# Substitutions in a minibinder against a ribbon-helix-helix domain-containing protein

The surface that the binder covered on its target, a ribbon-helix-helix domain-containing protein, ran from the N-terminal segment across an aromatic patch and along a helix. It was largely nonpolar, with charged residues alongside.

Target sequence: MCKLFIKADPALWESHTRSLRIDGMVTSVRLENFFWTTLDEIARRDSMNSVQLIAKLYNESIDAGHDLGNFTSFLRVCCGRYLALQLSGDIPARADIPIAALDADSILDAEKVNYH

Starting binder, 94 residues: SIPERTAPLLEELAEFLSNNGFSPKEAFLIILLIQIAIYSDRPLDDAIDIFNFLLPFLRGRRVSSEEARRARREAIRRLRAIKREFERARRAQQ

In silico complex, binder last:
């Protein structure tokens, strides 16, 4: 167990910045490489790139009424939820199954019940 | 080194989580996310938020709401100790 943590590649927590356009505004997003890798994986499953995914997540979150006061924190949570849902089996491990094909309302409703 | 000083505490937290309603894989994911938050020197609240967003993935193991709240409080206490050790180790390298 300790070797897994001691020998973890430091690149995982090195940060990189990518620029994106949301609603006509150019925004810079700075995240650790672990989260960029996760976002790239999610985006690839739905045949898009991470910039397109981030814009989609931003707009869908606003439509759902979420407070986006710290957008990078929101993105990290999305990555964590993706990985946790893969562990639970709610998101299939097979990368050829798009996220868009899943029953998002059922997954979100289960998440809300556990928080309250 | 920072990993050598903090990794035993991370391992203890993983073991605690495994004994308190999380599967070994869930515990490993939580600890990986915590490690990234700590080593990137983000505020402690970011690591605490990990528990708040991952708690719904308790897999219906036989724990009461009170047991879950106690487990969360203890996990946060251990997380504070890890953050303090990280800060001490970083300061010692200066």
């Amino acid at each position: 167990m300790c070797k897994l943590f001691i020998k973890a590649d430091p690149a995982l927590w090195e940060s990189h910045t990518r620029s994106l356009r949301i609603d006509g505004m150019v925004t810079s997003v700075r995240l650790e490489n672990f989260f960029w890798t996760t976002l790239d994986e999610i985006a690839r499953r739905d045949s898009m790139n991470s910039v397109q995914l981030i814009a989609k997540l931003y707009n869908e979150s606003i439509d759902a009424g979420h407070d986006l006061g710290n957008f990078t924190s929101f993105l990290r949570v999305c990555c964590g939820r993706y990985l946790a849902l893969q562990l639970s089996g709610d998101i299939p491990a097979r990368a050829d199954i798009p996220i868009a094909a899943l029953d998002a309302d059922s997954i979100l409703d289960a998440e809300k019940v556990n928080y309250h | 080194s920072i990993p050598e000083r903090t990794a035993p505490l991370l391992e203890e937290l993983a073991e605690f989580l495994s004994n308190n309603g999380f599967s070994p894989k869930e515990a490993f994911l939580i600890i990986l996310l915590i490690q990234i938050a700590i080593y990137s020197d983000r505020p402690l609240d970011d690591a605490i938020d990990i528990f708040n967003f991952l708690l719904p993935f308790l897999r219906g193991r036989r724990v009461s709401s009170e047991e879950a709240r106690r487990a969360r409080r203890e996990a946060i206490r251990r997380l504070r100790a890890i953050k303090r050790e990280f800060e001490r180790a970083r300061r010692a390298q200066q």

Binder helix 1 lay against target F5, helix 2 crossed target W13, F34 and F35, and helix 3 followed target V77, G80 and A84. All structures and binding outcomes here came from computation, not experiment. Each mutant was compared with its parent, the best design up to that point. Substituted positions always belong to the binder.

## 1. Positions 18 and 42

Substituting S to E at position 18 and R to M at position 42 gave a better predicted binder, which became the parent. R42 had formed a salt bridge with target E32 but sat near the like charge of target R76. M42 lay against target F35 and R76, plausibly trading that repulsion for nonpolar contact. The pose shifted, and binder D46 gained a hydrogen bond to target S73. Position 18 made no steady contact, although its contribution was not separated.

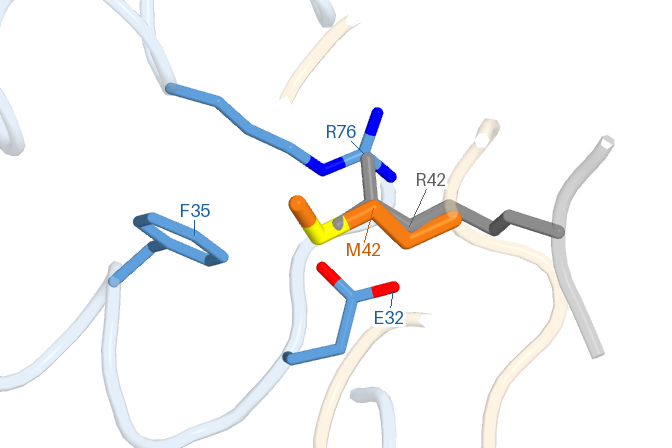
R to M at position 42 near target E32, F35 and R76, with the old side chain gray, the new one orange and target residues blue. Each close-up shows one of several predicted models, with close polar atoms joined by dashes; the text goes by what most predictions agree on, which may be fewer bonds.

## 2. Positions 52 and 53

N to Q at position 52 with F to W at position 53 was predicted to be tolerated, and the parent was kept. In helix 3, F53 had touched target R81, A84, L85, A110 and N114, whereas the larger W53 met V77, N114 and Y115. Q52 lost a marginal contact with target N114. Exchanged contacts may have roughly balanced.

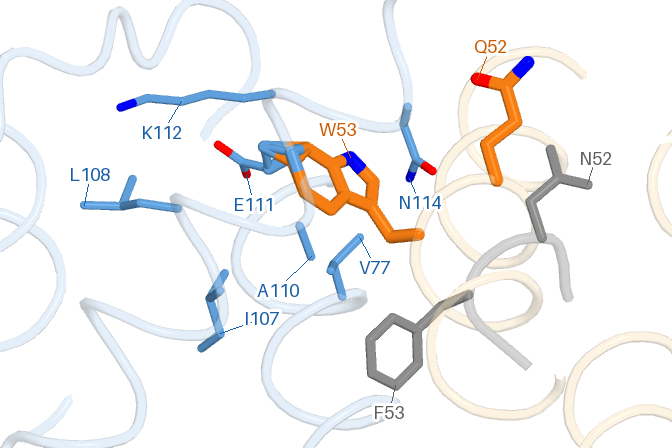
N to Q at position 52 and F to W at position 53, near target V77, A110 and N114.

## 3. Positions 28 and 46

With F to A at position 28 and D to Y at position 46, the mutant was predicted to bind far worse and was discarded. It could not be placed reliably on the target. In the parent, F28 rested on target F5, while D46 hydrogen-bonded to target S73 and formed a salt bridge with R76. Tyrosine removed that charge and added bulk, a possible cause that this pair did not isolate.

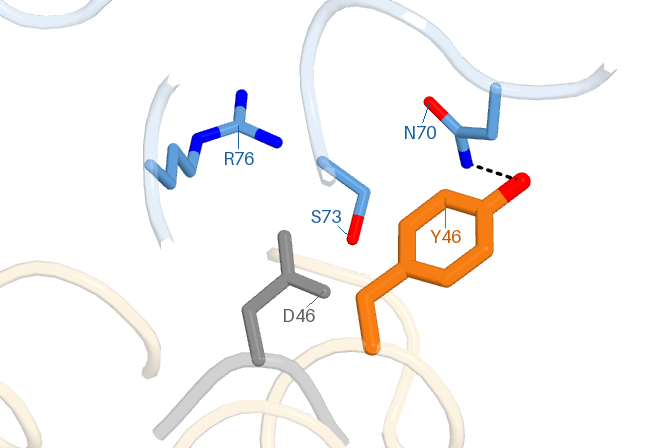
D to Y at position 46, near target N70, S73 and R76.

## 4. Positions 6, 9 and 29

T to L at position 6, L to R at position 9 and L to F at position 29 were together predicted to be advantageous, and all were carried forward. In helix 2, L29 had touched target L83, and the broader F29 also reached F34 and L87. Fuller nonpolar coverage was a possible explanation. Positions 6 and 9 in helix 1 made no steady contact, but could have acted indirectly.

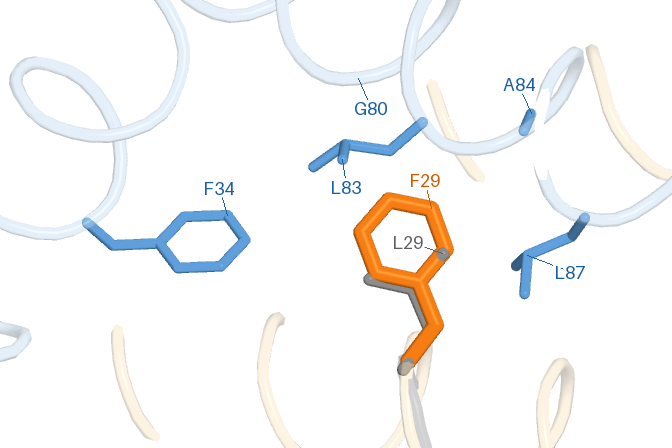
L to F at position 29, near target F34, L83 and L87.

## 5. Positions 25 and 49

Predicted binding was essentially unchanged by K to E at position 25 and D to L at position 49, so neither was retained. E25 only grazed target L87, on which K25 had rested. L49 settled against target V77 and Y115, where D49 had scarcely reached V77. The added nonpolar contact brought no net benefit in this pairing.

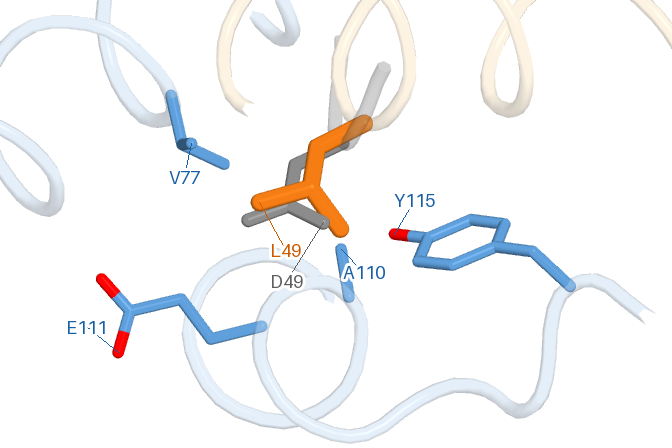
D to L at position 49, near target V77 and Y115.

## 6. Positions 29 and 55

The mutant carrying F to E at position 29 and L to I at position 55 was predicted to bind about as well as the parent, which stayed. E29 kept target L83 but lost F34 and L87, and position 55 had no steady contact. The pose shifted, restoring binder L33 against target F35 and a hydrogen bond from binder Q35 to the target F5 backbone. These may have offset the lost ring.

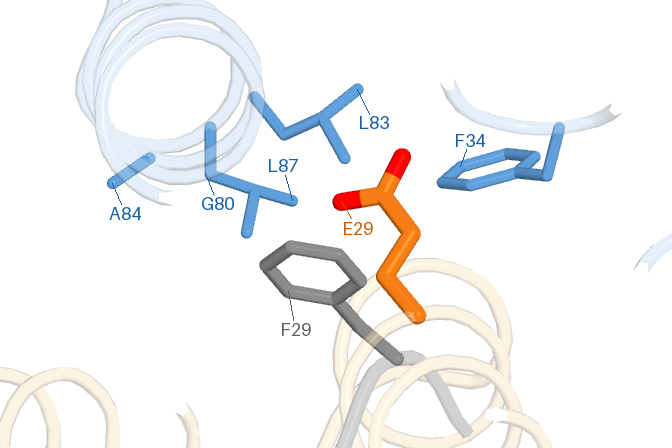
F to E at position 29, near target F34, L83 and L87.

## 7. Positions 29 and 53

Combining F to Y at position 29 with F to W at position 53 produced a much poorer predicted binder, which was dropped. Y29 kept target L83 and L87 but lost F34. W53 kept target R81 but lost A84 and L85. Both enlarged rings thus covered less nonpolar surface. W53 had been tolerated in mutant 2, suggesting that the tyrosine hydroxyl or the combination fitted poorly.

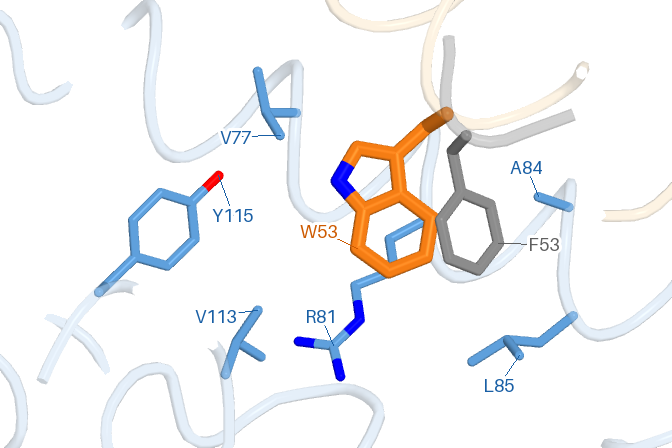
F to W at position 53, near target R81, A84 and L85.

## 8. Positions 41 and 42

D to R at position 41 with M to W at position 42 was predicted to be damaging and was not kept. In this loop, R41 lost a slight contact with target E32. W42 retained target F35 and R76 and added a hydrogen bond to E32. However, binder D46 lost its hold on target S73 and its close fit against R76, bonding to N70 instead. The bulky indole may have displaced it.

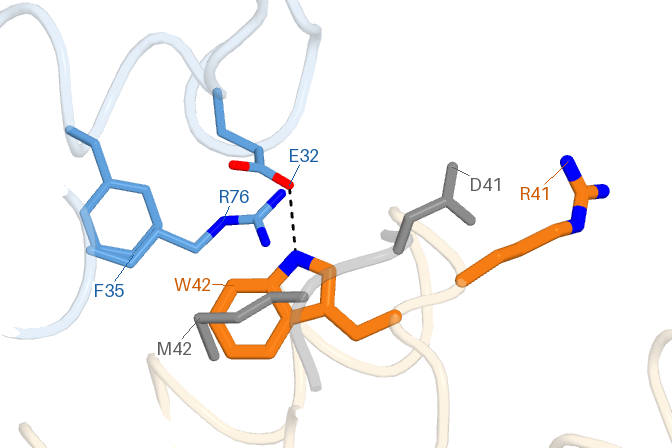
D to R at position 41 and M to W at position 42, near target E32, F35 and R76.

## 9. Positions 39 and 54

Predicted binding worsened with Y to R at position 39 and L to I at position 54, and the parent stood. R39 still touched target W13, and I54 still touched target A84. The pose shifted, and binder D46 and F53 drew back from target R76 and R81, respectively. The unchanged partners at the substituted positions left the cause unclear.

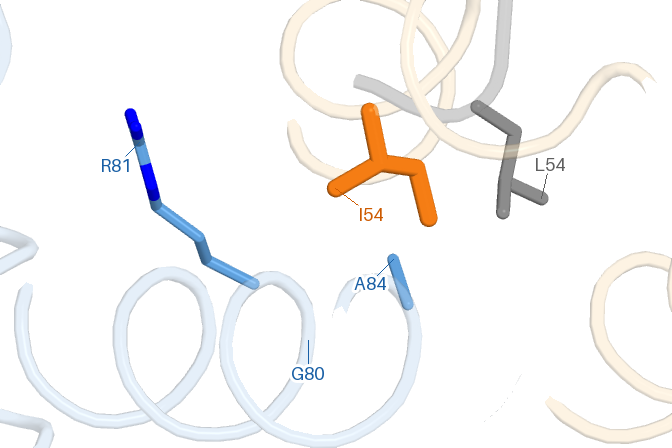
L to I at position 54, near target G80, R81 and A84.

## 10. Positions 39 and 42

Y to F at position 39 and M to I at position 42 were predicted to be severely damaging together, and both were rejected. No dependable complex emerged. Y39 had lain against target W13, and M42 against target F35 and R76. Either the missing hydroxyl or the replacement of flexible methionine by a branched side chain could have mattered.

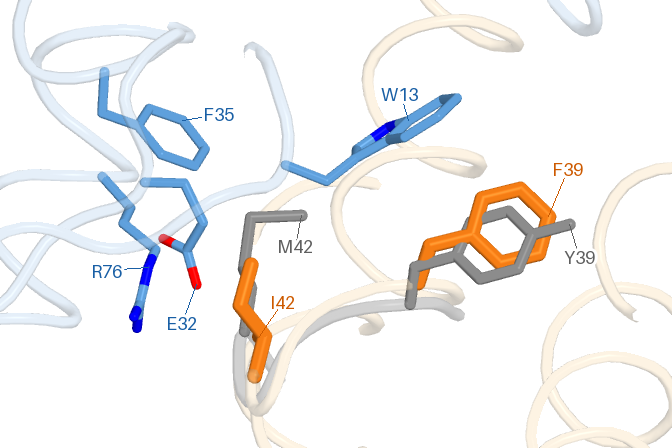
Y to F at position 39 and M to I at position 42, near target W13, E32, F35 and R76.

## 11. Positions 36 and 40

The mutant with I to L at position 36 and S to T at position 40 was predicted to bind far worse and was set aside. I36 had sat among target W13, E32, F34 and F35, and L36 lost E32. T40 touched target W13 and E32 but lacked the hydrogen bond that S40 had made to E32. Such a large effect from conservative substitutions suggested a region sensitive to side-chain shape.

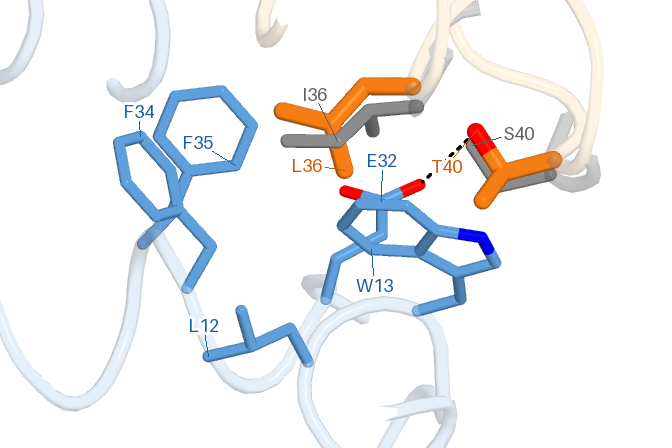
I to L at position 36 and S to T at position 40, near target W13, E32, F34 and F35.

## 12. Positions 3, 46 and 49

P to W at position 3, D to W at position 46 and D to W at position 49 yielded a far poorer predicted binder, which was abandoned. Its placement was uncertain. P3 had made no steady contact and D49 had only brushed target V77, whereas D46 had engaged target S73 and R76. As in mutant 3, an aromatic ring replaced that acid, making position 46 the likeliest source.

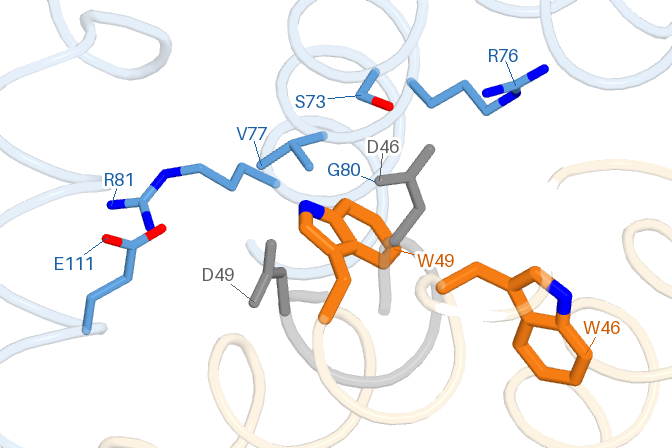
D to W at positions 46 and 49, laid onto the parent's pose near target S73, R76 and V77.

## 13. Positions 32 and 42

With L to W at position 32 and M to H at position 42, predicted binding fell sharply, so the parent remained. No reliable binding geometry was found. L32 had rested on target F34, where tryptophan may have been too large. Histidine may also have been a poor, more polar replacement for methionine against target F35 and R76.

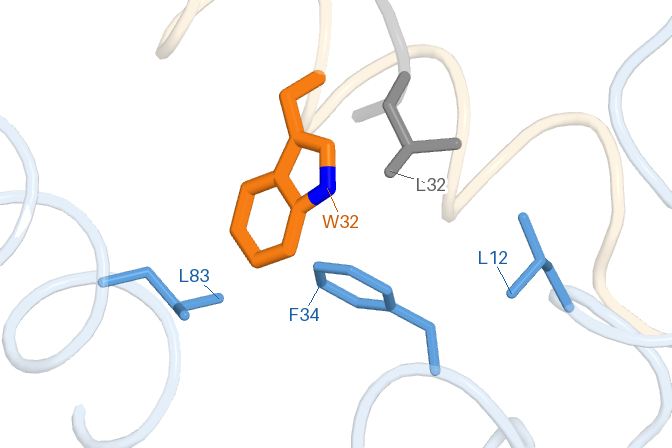
L to W at position 32, laid onto the parent's pose near target L12, F34 and L83.

## 14. Positions 60 and 67

The mutant carrying G to R at position 60 and E to R at position 67 was predicted to bind better and became the parent. Neither original residue had steady target contacts. R60 only grazed target V113, and R67 in helix 4 made no steady contact, so direct interactions did not explain the gain. The pose shifted, bringing binder A14, F29 and L33 against target C2, A84 and F35, respectively. Replacing glycine may have steadied helix 3.

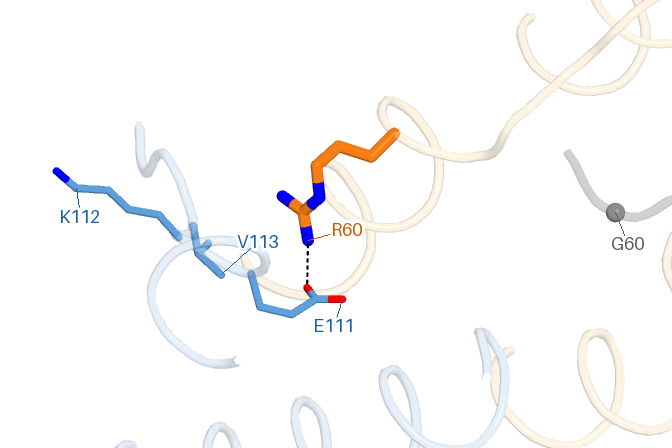
G to R at position 60, with the old binder laid onto the new pose near target E111, K112 and V113.

## 15. Positions 19 and 28

N to R at position 19 with F to A at position 28 was predicted to be tolerated but was not adopted. Position 19 had no steady contact. F28 had touched target L4, and the small A28 met F5 instead. The ring appeared dispensable in this parent, which pointed further toward position 46 as the problem in mutant 3.

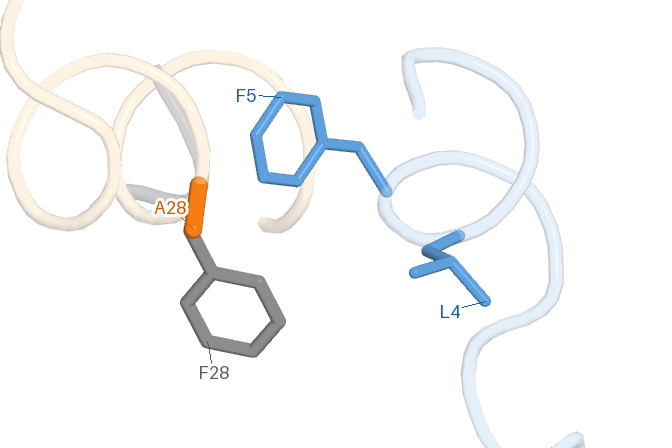
F to A at position 28, near target L4 and F5.

## 16. Positions 11 and 32

E to K at position 11 and L to V at position 32 left predicted binding about level, and the parent was retained. K11 scarcely reached target F5, on which E11 had rested. The shorter V32 lost target L12 but kept F34, which may have been sufficient. Binder Q35 also lost its hydrogen bond to the target F5 backbone without evident cost.

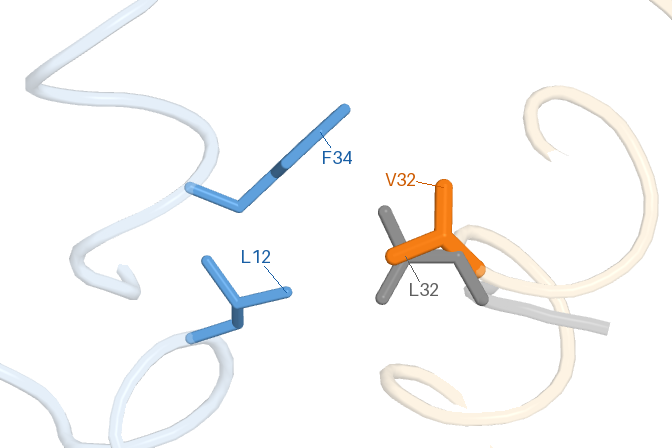
L to V at position 32, near target L12 and F34.

## 17. Positions 35 and 78

Q to A at position 35 with R to H at position 78 was predicted to be highly damaging and was discarded. The mutant had no trustworthy modelled pose. Q35 had lain against target F5 and W13 and bonded to the F5 backbone, while R78 had no steady contact. Since mutant 16 tolerated losing that bond, the lost bulk of glutamine may have mattered more, although an effect of H78 on the fold remained possible.

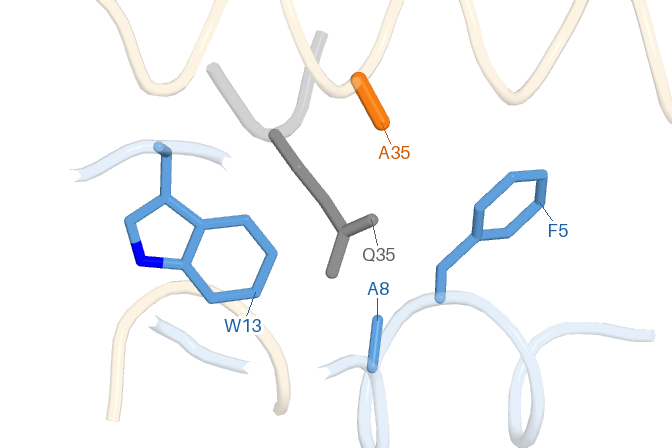
Q to A at position 35, near target F5, A8 and W13.

## 18. Positions 18, 29 and 33

E to Q at position 18, F to Q at position 29 and L to M at position 33 gave a poorer predicted binder, which was not kept. Q18 settled on target M1, where E18 had only skimmed the N-terminus. Q29 retained target L83 and L87 but lost G80 and A84, while M33 kept target F35 and added G80. Reduced nonpolar coverage may have contributed, but the tolerance of E29 in mutant 6 argued against blaming polarity alone.

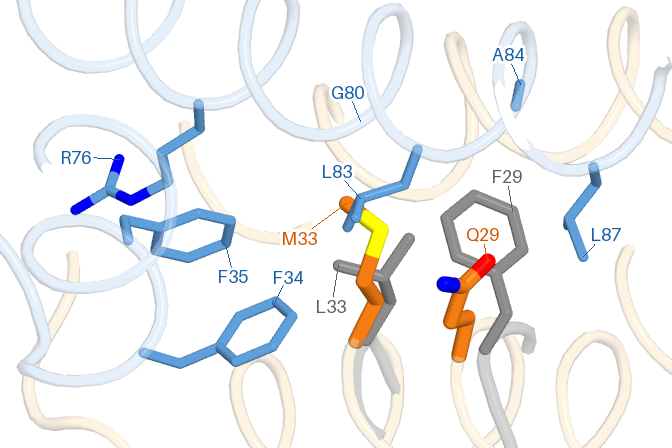
F to Q at position 29 and L to M at position 33, near target F35, G80, L83, A84 and L87.

## The final design and the target's preferences

Mutant 14 was the best design overall, combining the substitutions of mutants 1, 4 and 14. It was predicted to bind far better than the start, with a confidently modelled interface.

Final sequence: SIPERLAPRLEELAEFLENNGFSPKEAFFIILLIQIAIYSDMPLDDAIDIFNFLLPFLRRRRVSSERARRARREAIRRLRAIKREFERARRAQQ

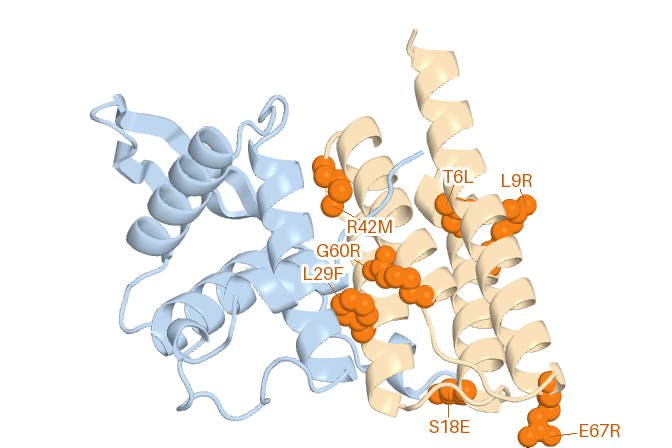
The whole final complex, with the target pale blue, the binder pale orange and side chains that differ from the start as orange spheres.

The predictions favored a closely fitted, mostly nonpolar helix 2: Q35 against target F5 and W13, I36 and Y39 at target W13, L33 on target F35, and leucine or valine at position 32 on target F34. Phenylalanines at binder positions 29, 53 and 57 covered the target helix from V77 to L87, although positions 29 and 53 accepted some alternatives. Near target E32 and R76, the favored arrangement was a small S40, a flexible, uncharged M42 and an acidic D46 paired with R76.

Because substitutions came in groups, the features to avoid remained inferences. The predictions disfavored mutants with aromatic residues at position 46, rings or branching at position 42, tryptophan at position 32, alanine at position 35, replacement of Y39, or joint reshaping of positions 36 and 40. Preserving this central fit appeared to matter more than adding larger side chains.